# Designing a minibinder against an Ilyomonas limi sorting domain protein

The surface covered by the binder was a patch of strands and adjoining loops on the T9SS type A sorting domain-containing protein of Ilyomonas limi. It offered positively charged side chains, exposed leucines, polar groups and accessible backbone.

Target sequence: MSWRYVKPDSVSVTQVPASKLTAPLSYSNNTFSIYPNPATAVLHIQNSGKATFILTDQSGKRLLTKTIEGNGDLNVANVPAGAYYITNATTKTTQKIVITK

Starting binder, 78 residues: SSSSDEKAKKFTKKANKRSKKLAKKIKKSKKKLSKDKRLDRKNAFIDKVKAEAKKKGVEDAGDKTSDKIQDRLFAAVS

Modelled complex:
């Protein structure tokens, strides 16, 4: 019966590691979907709500920003081929994207 | 007509005119300024447009206008 008192640090019993109970789509809600990857001229962003997205290069230099409500597109036709990061400035979540030409 | 709608149209028109002037300056500066410095100028202008829009209560128009202006200015940087 001793393990009963181990559980009482209510965190492990409080049902929730938030990741476990809210996990299925909560991870999705902390991120956004982008496609295609690699991209050539347009990035399609799937998101819920209003957020500003920031495209940065590997040195952290801001190249483009766009404020999107729900789904939207980012024009990357003038971005050189390479690897970049796109960040939702509201949730602070970041994804890697590859641009090809 | 609504006074806020008129304010948004005026803001958008002025911001577009300013951005076209800046695009010309950025294009002409390619021999003098690095791409990083030209990006800095674009980014500063975009930040200013959004800040002015917020102050004037036309934040949605500022966001939409900034997207268009950024495409113009980034092409000029490139």

The binder's second helix lay mainly against target Lys61, Arg62 and Leu63. Its third helix ran along the target strand from Leu64 to Thr67 and reached the loop carrying Asn78 and Val79. All structures and outcomes here were computed, not measured. Each round made one or more replacements in the baseline, meaning the best design up to that point.

1. Once K35E+D40M+N43Q+D67E was made, the binder was predicted to grip the target far more loosely than the starting design, which remained the baseline. Binder Asp40 had formed a salt bridge with target Lys61, and Asn43 had hydrogen bonded to target Arg62. Asp67 had rested against target Lys66, while Lys35 had only grazed target Pro80. The variant could not be placed reliably. Removing a charge and lengthening a closely fitted amide were plausible costs, but their effects could not be separated.

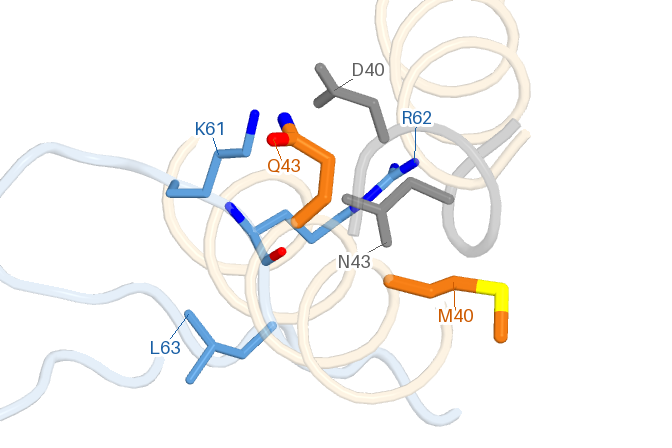
N43Q and D40M are overlaid on the earlier pose near target Lys61, Arg62 and Leu63, with old side chains gray, new ones orange and target residues blue. These views use one predicted model apiece and draw its polar contacts as dashes; only those that persist from model to model count as bonds in the text.

2. For this binder, D36I was predicted to hinder binding severely, and it was dropped. Binder Asp36 had lain against target Lys61, and with isoleucine no dependable arrangement emerged. A branched hydrocarbon probably suited this positively charged neighborhood less well than a small acid did.

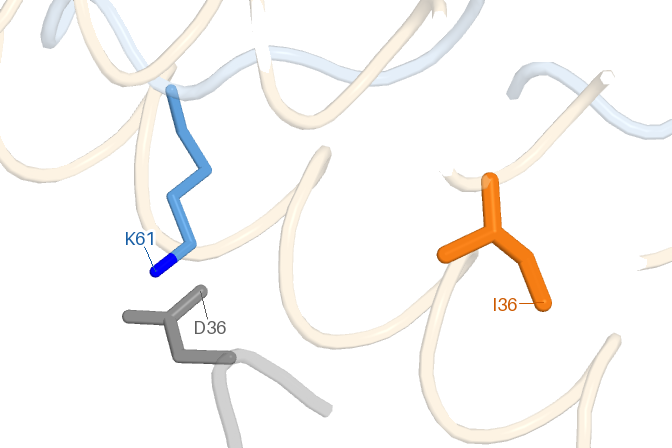
D36I is overlaid on the earlier pose beside target Lys61.

3. The computed effect of N43L+D47S+D67E+Q70R on binding was strongly negative, so the baseline stood. Binder Asn43 and Asp47 had held target Arg62 by hydrogen bonds and a salt bridge, respectively. Asp67 had touched target Lys66, and Gln70 had lain over target Leu64 while hydrogen bonding to Thr65. The new contacts were uncertain, but the set removed the partners of Arg62 and brought a positive charge toward a basic surface, either of which might have hurt.

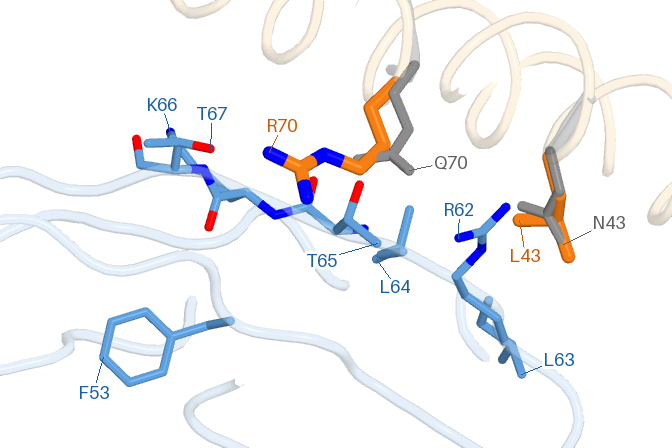
Q70R and N43L are superimposed on the earlier pose near target Phe53 and Arg62 through Thr67.

4. When the binder took on K42N, its modelled engagement with the target was greatly impaired, and the replacement was rejected. Binder Lys42 had donated a hydrogen bond to the backbone of target Leu63, whereas Asn42 made no lasting contact. Asparagine is also a donor, so the likely problem was its shorter reach, perhaps along with the missing charge.

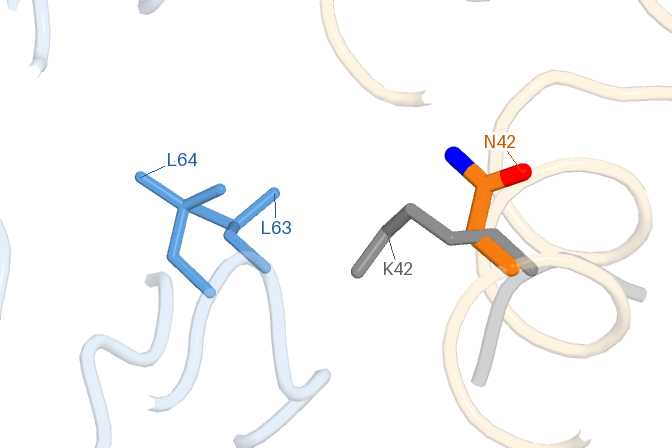
K42N is shown with target Leu63 and Leu64.

5. With D71Q in place, the binder was predicted to hold the target more tightly, and this variant became the baseline. Binder Asp71 had hardly reached target Asn75, but Gln71 settled against it and hydrogen bonded to its backbone. Glutamine is longer than aspartate and can donate hydrogen bonds, which apparently outweighed the loss of the bond between binder Gln70 and the backbone of target Thr65.

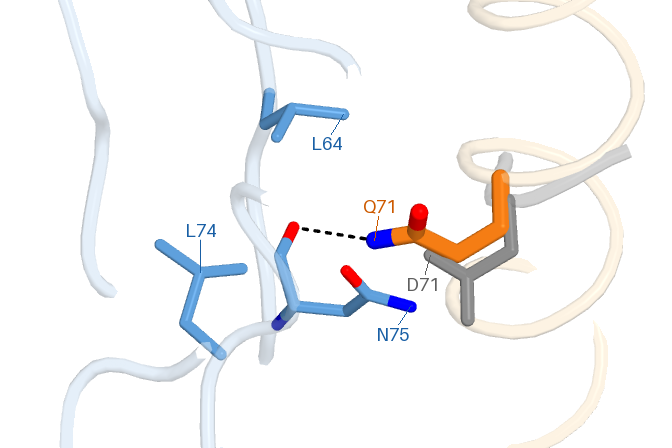
D71Q is shown with target Leu64, Leu74 and Asn75.

6. L39W+D40E+F74P+A75Q was expected to hinder binding greatly and was not kept. Binder Leu39 had nestled against target Lys61 and Leu63, and Asp40 had paired with that lysine. Phe74 had covered target Leu63, Leu64, Asn78 and Val79, while Ala75 had brushed Asn78. No trustworthy complex resulted. Proline may have disrupted the third helix, and tryptophan may have crowded its site.

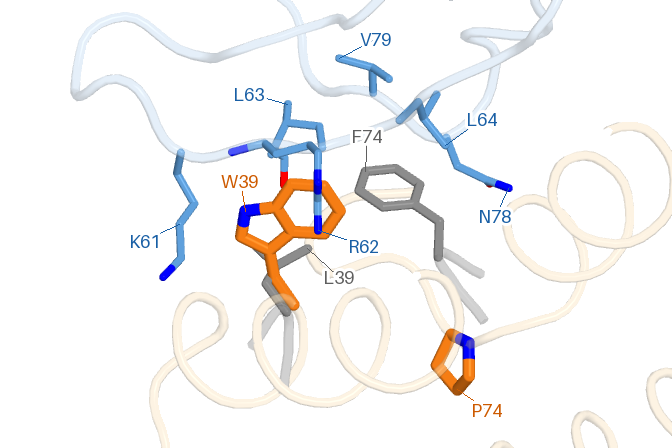
L39W and F74P are overlaid on the earlier pose with target Lys61 through Leu64, Asn78 and Val79.

7. The predicted effect of D36K+L39Y+N43Y+D60Y was sharply negative, leaving the baseline unchanged. The first three binder positions had contacted the target stretch from Lys61 to Leu63, and Asp60 had begun as a salt-bridge partner of target Lys50. The variant's placement was unresolved. Charge repulsion near Lys61 and bulky rings at closely fitted sites were both possible causes.

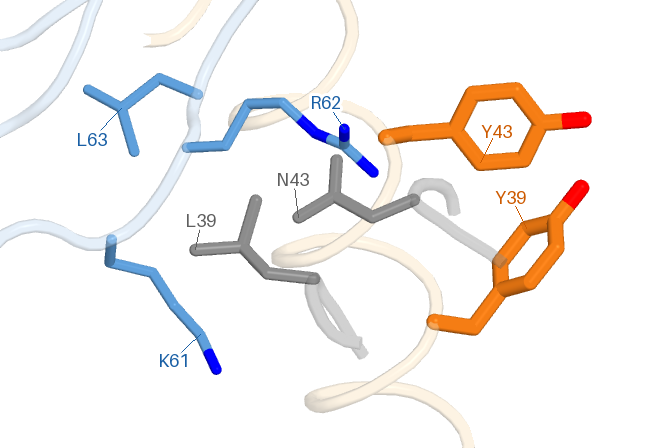
N43Y and L39Y are superimposed on the earlier pose beside target Lys61, Arg62 and Leu63.

8. When the binder acquired A75D, its predicted engagement was impaired, and the baseline kept alanine. Binder Asp75 gained a hydrogen bond to target Asn78, which alanine had only skimmed. However, binder Asn43 lost part of its hydrogen bonding to target Arg62, and Gln71 lost its bond to the backbone of target Asn75. The local gain seemed to come at the expense of the wider fit.

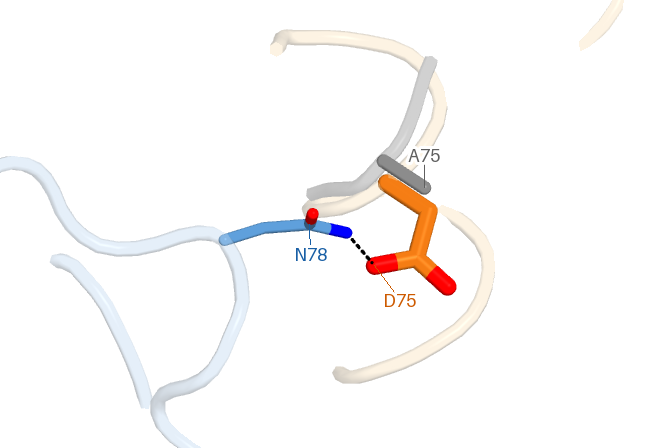
A75D is shown beside target Asn78.

9. Once F74L+A75D was made, the modelled grip was tighter than the baseline's, and both replacements were carried forward. Binder Leu74 retained phenylalanine's contacts with target Leu64 and Asn78 but gave up Leu63 and Val79, while Asp75 merely grazed Asn78. Binder Gln70 recovered its bond to the backbone of target Thr65, and Gln71 gained one to target Asn78. In exchange, binder Leu39 left target Leu63, Asp63 lost its hold on target Lys50 and Thr67, and Asp36 approached the like charge of target Asp57. Because A75D alone had fared worse, the gain pointed to F74L, whose smaller side chain perhaps let the glutamines seat better.

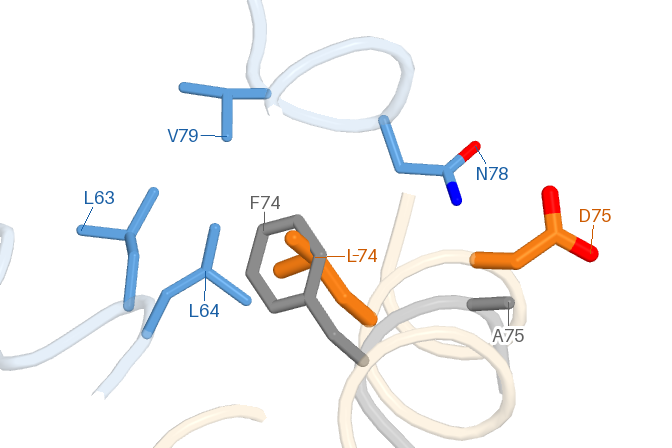
F74L and A75D are shown with target Leu63, Leu64, Asn78 and Val79.

10. For this binder, K25D+K50I+T65I+V77I was predicted to help binding, and all four entered the baseline. Binder positions 25, 65 and 77 had no persistent target contact before or after. Binder Lys50 had lightly touched target Thr65 and Thr67, and Ile50 brushed only the former. Elsewhere, binder Asp67 gained a salt bridge to target Lys66. Reduced positive charge or steadier helices might have contributed, but the direct contacts explained little and no replacement could be singled out.

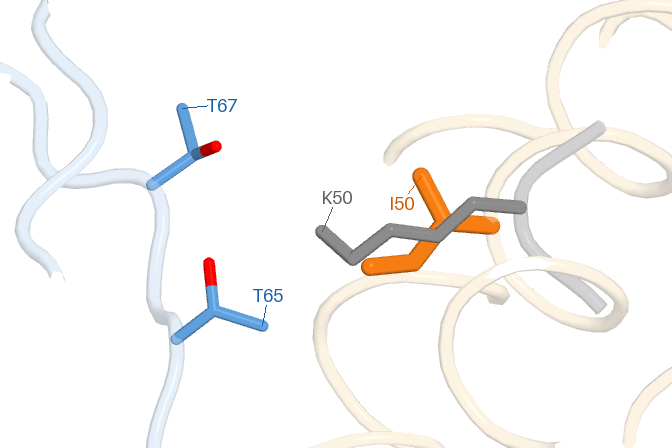
K50I is shown with target Thr65 and Thr67.

11. The computed effect of L39F on binding was negative, so leucine stayed. In the baseline, binder Leu39 was again lying against both Lys61 and Leu63 of the target, and phenylalanine touched the same residues. The contacts therefore did not explain the result, although a rigid ring may have fitted less comfortably.

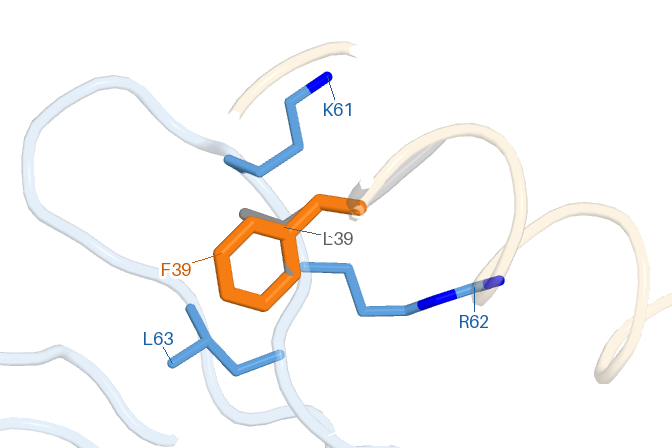
L39F is shown with target Lys61, Arg62 and Leu63.

12. With D40Q+Q71N, the binder's engagement was expected to be badly impaired, and the pair was discarded. Binder Gln40 made no stable contact where Asp40 had formed a salt bridge with target Lys61. Asn71 still touched target Asn75 and had a backbone-mediated hydrogen bond with target Asn78, but lacked glutamine's bond to the Asn75 backbone. Lost charge and lost reach could each have mattered.

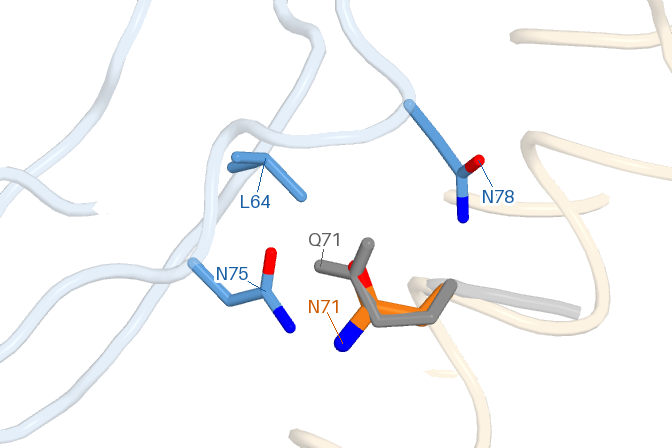
Q71N is shown with target Leu64, Asn75 and Asn78.

13. After N43G+D47P+Q71V+L74F, the binder was predicted to grip far more loosely, and the baseline held. The set removed the binder side chains that held target Arg62, took away the amide bonded to target Asn75 and Asn78, and restored the ring that had faced target Leu64. No reliable binding mode was found. Glycine and proline may also have destabilized the second helix.

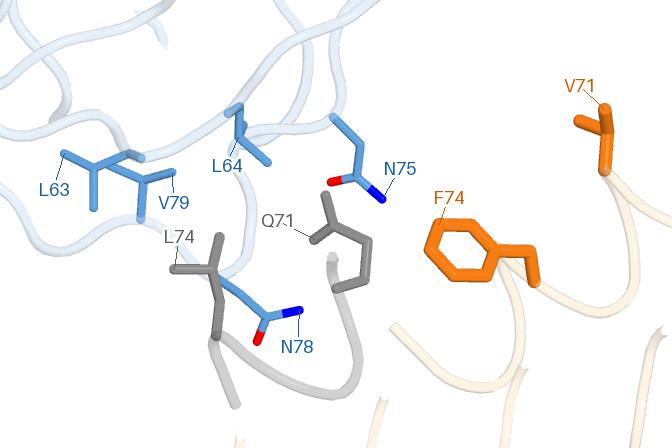
L74F and Q71V are overlaid on the earlier pose with target Leu63, Leu64, Asn75, Asn78 and Val79.

14. I46A+D47E+D67T+L74N hindered predicted binding severely and was set aside. Binder Ile46 had grazed target Thr65, Asp47 and Asp67 had paired with target Arg62 and Lys66, and Leu74 had rested on target Leu64 and Asn78. The new geometry was uncertain. Losing an acid and setting a polar amide against a leucine were reasonable suspects.

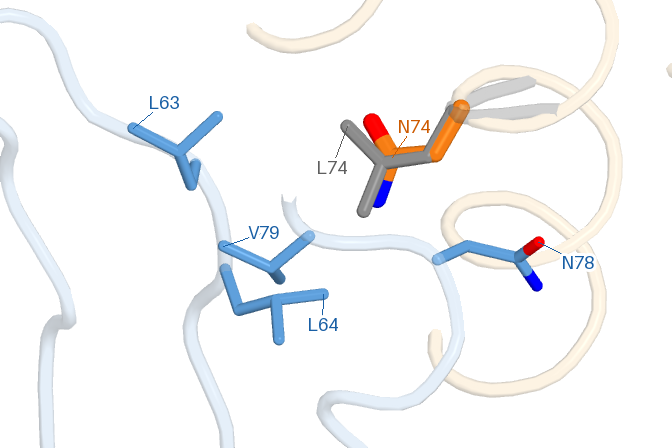
L74N is superimposed on the earlier pose near target Leu63, Leu64, Asn78 and Val79.

15. The modelled effect of D63K was strongly negative, so aspartate was retained. Binder Asp63 had made only glancing contact with target Thr67 in the baseline, yet the lysine variant could not be positioned with confidence. Since Asp63 had earlier paired with target Lys50, repulsion between lysines was a plausible explanation. Charges can act without close contact.

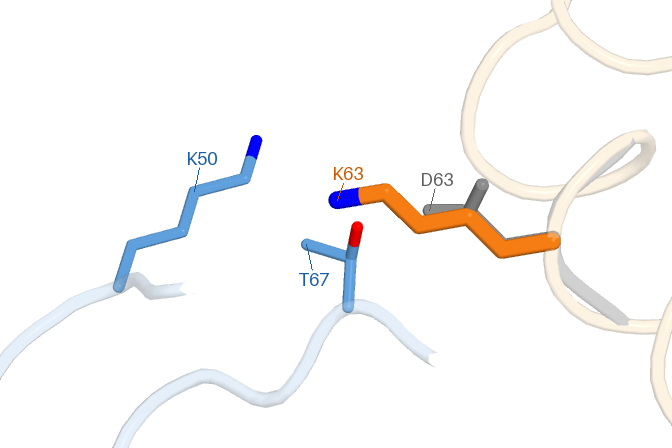
D63K is overlaid on the earlier pose with target Lys50 and Thr67.

16. When the binder took on K42N+D63N+Q70N+D75L, its computed engagement was greatly impaired, and nothing was carried forward. Binder Lys42 and Gln70 had bonded to the target backbone at Leu63 and Thr65, while Asp63 and Asp75 had skimmed target Thr67 and Asn78. No credible arrangement replaced these contacts. K42N had been very damaging alone and might have sufficed, leaving the other replacements hard to judge.

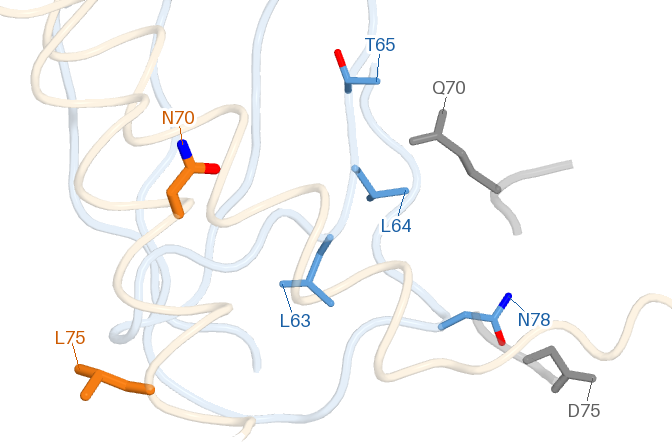
Q70N and D75L are superimposed on the earlier pose with target Leu63, Leu64, Thr65 and Asn78.

17. Once D36E+D47F+Q71V+L74R was made, the expected grip was far looser, and the baseline stayed. Binder Asp36 and Asp47 had met target Lys61 and Arg62, while Gln71 and Leu74 had together covered target Leu64, Asn75 and Asn78. The variant's contacts were unreliable, but phenylalanine could not have kept the salt bridge, nor valine the side-chain hydrogen bonds. Arginine may also have been unwelcome against a leucine.

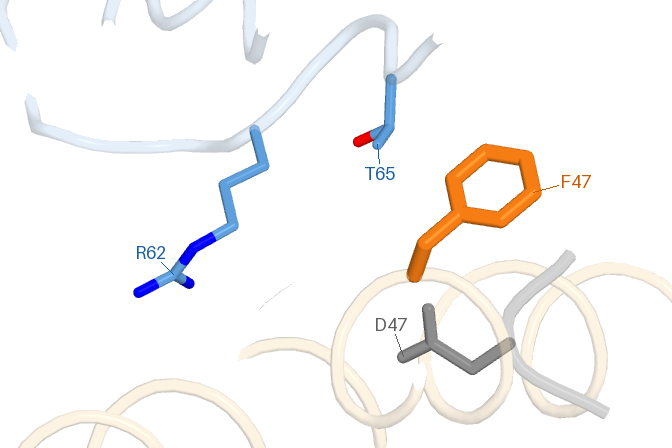
D47F is shown with target Arg62 and Thr65.

18. For this binder, K42P+D47E+D67N+Q71M was predicted to hinder binding greatly, and it was rejected. Binder Lys42 and Gln71 had reached the target backbone at Leu63 and Asn75, and the aspartates had paired with target Arg62 and Lys66. No dependable complex emerged. The likely costs included lost hydrogen bond donors, a neutralized acid and a proline within a helix.

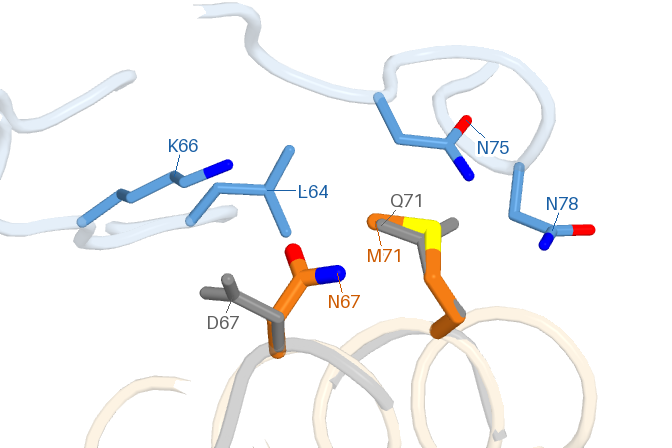
Q71M and D67N are overlaid on the earlier pose with target Leu64, Lys66, Asn75 and Asn78.

19. The predicted effect of D75S was about neutral, so the baseline kept aspartate. Either binder side chain only brushed target Asn78, and binder Leu74 lost its contact with that residue at no evident cost. The charge at binder position 75 thus seemed dispensable.

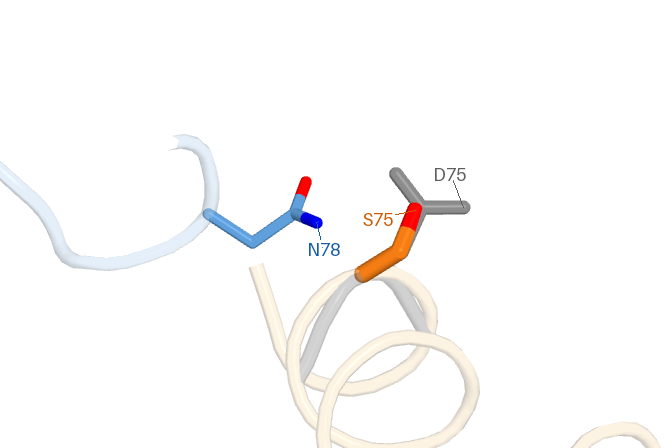
D75S is shown beside target Asn78.

The best design overall came from round 10 and carried K25D+K50I+T65I+D71Q+F74L+A75D+V77I. It was predicted to bind far better than the starting design, with a confidently modelled interface.

Final sequence: SSSSDEKAKKFTKKANKRSKKLAKDIKKSKKKLSKDKRLDRKNAFIDKVIAEAKKKGVEDAGDKISDKIQQRLLDAIS

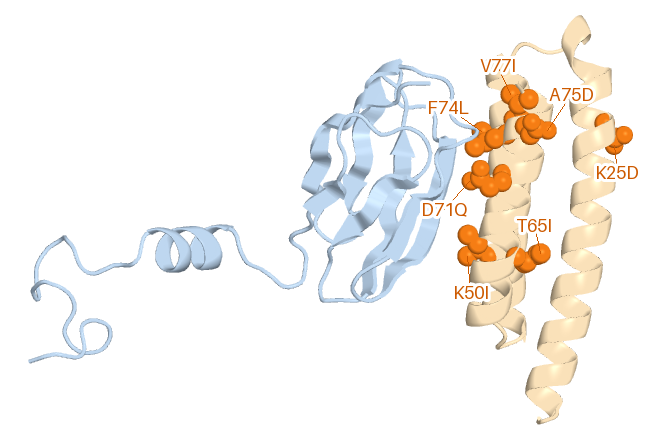
The final complex is shown with the target pale blue, the binder pale orange and side chains that differ from the start as orange spheres.

Taken together, the predictions favored a binder that met this basic surface with acids: Asp36 and Asp40 beside target Lys61, Asp47 at target Arg62, Asp67 at target Lys66, and Asp63 nearby. They also favored hydrogen bonding side chains of suitable length, with Lys42, Asn43, Gln70 and Gln71 reaching the target backbone at Leu63, Arg62, Thr65 and Asn75, respectively. Single replacements supported the choices at binder positions 36, 42, 63 and 71, while the others rested on contacts and combined changes. At binder positions 39 and 74, facing target Leu63 and Leu64, leucine was preferred to phenylalanine, whereas position 75 accepted either aspartate or serine in the final design. The predictions argued against shortening the side chains that reached the backbone, enlarging those leucines, trading the key acids for hydrophobic or positive residues and, less directly, putting proline or glycine into the contacting helices.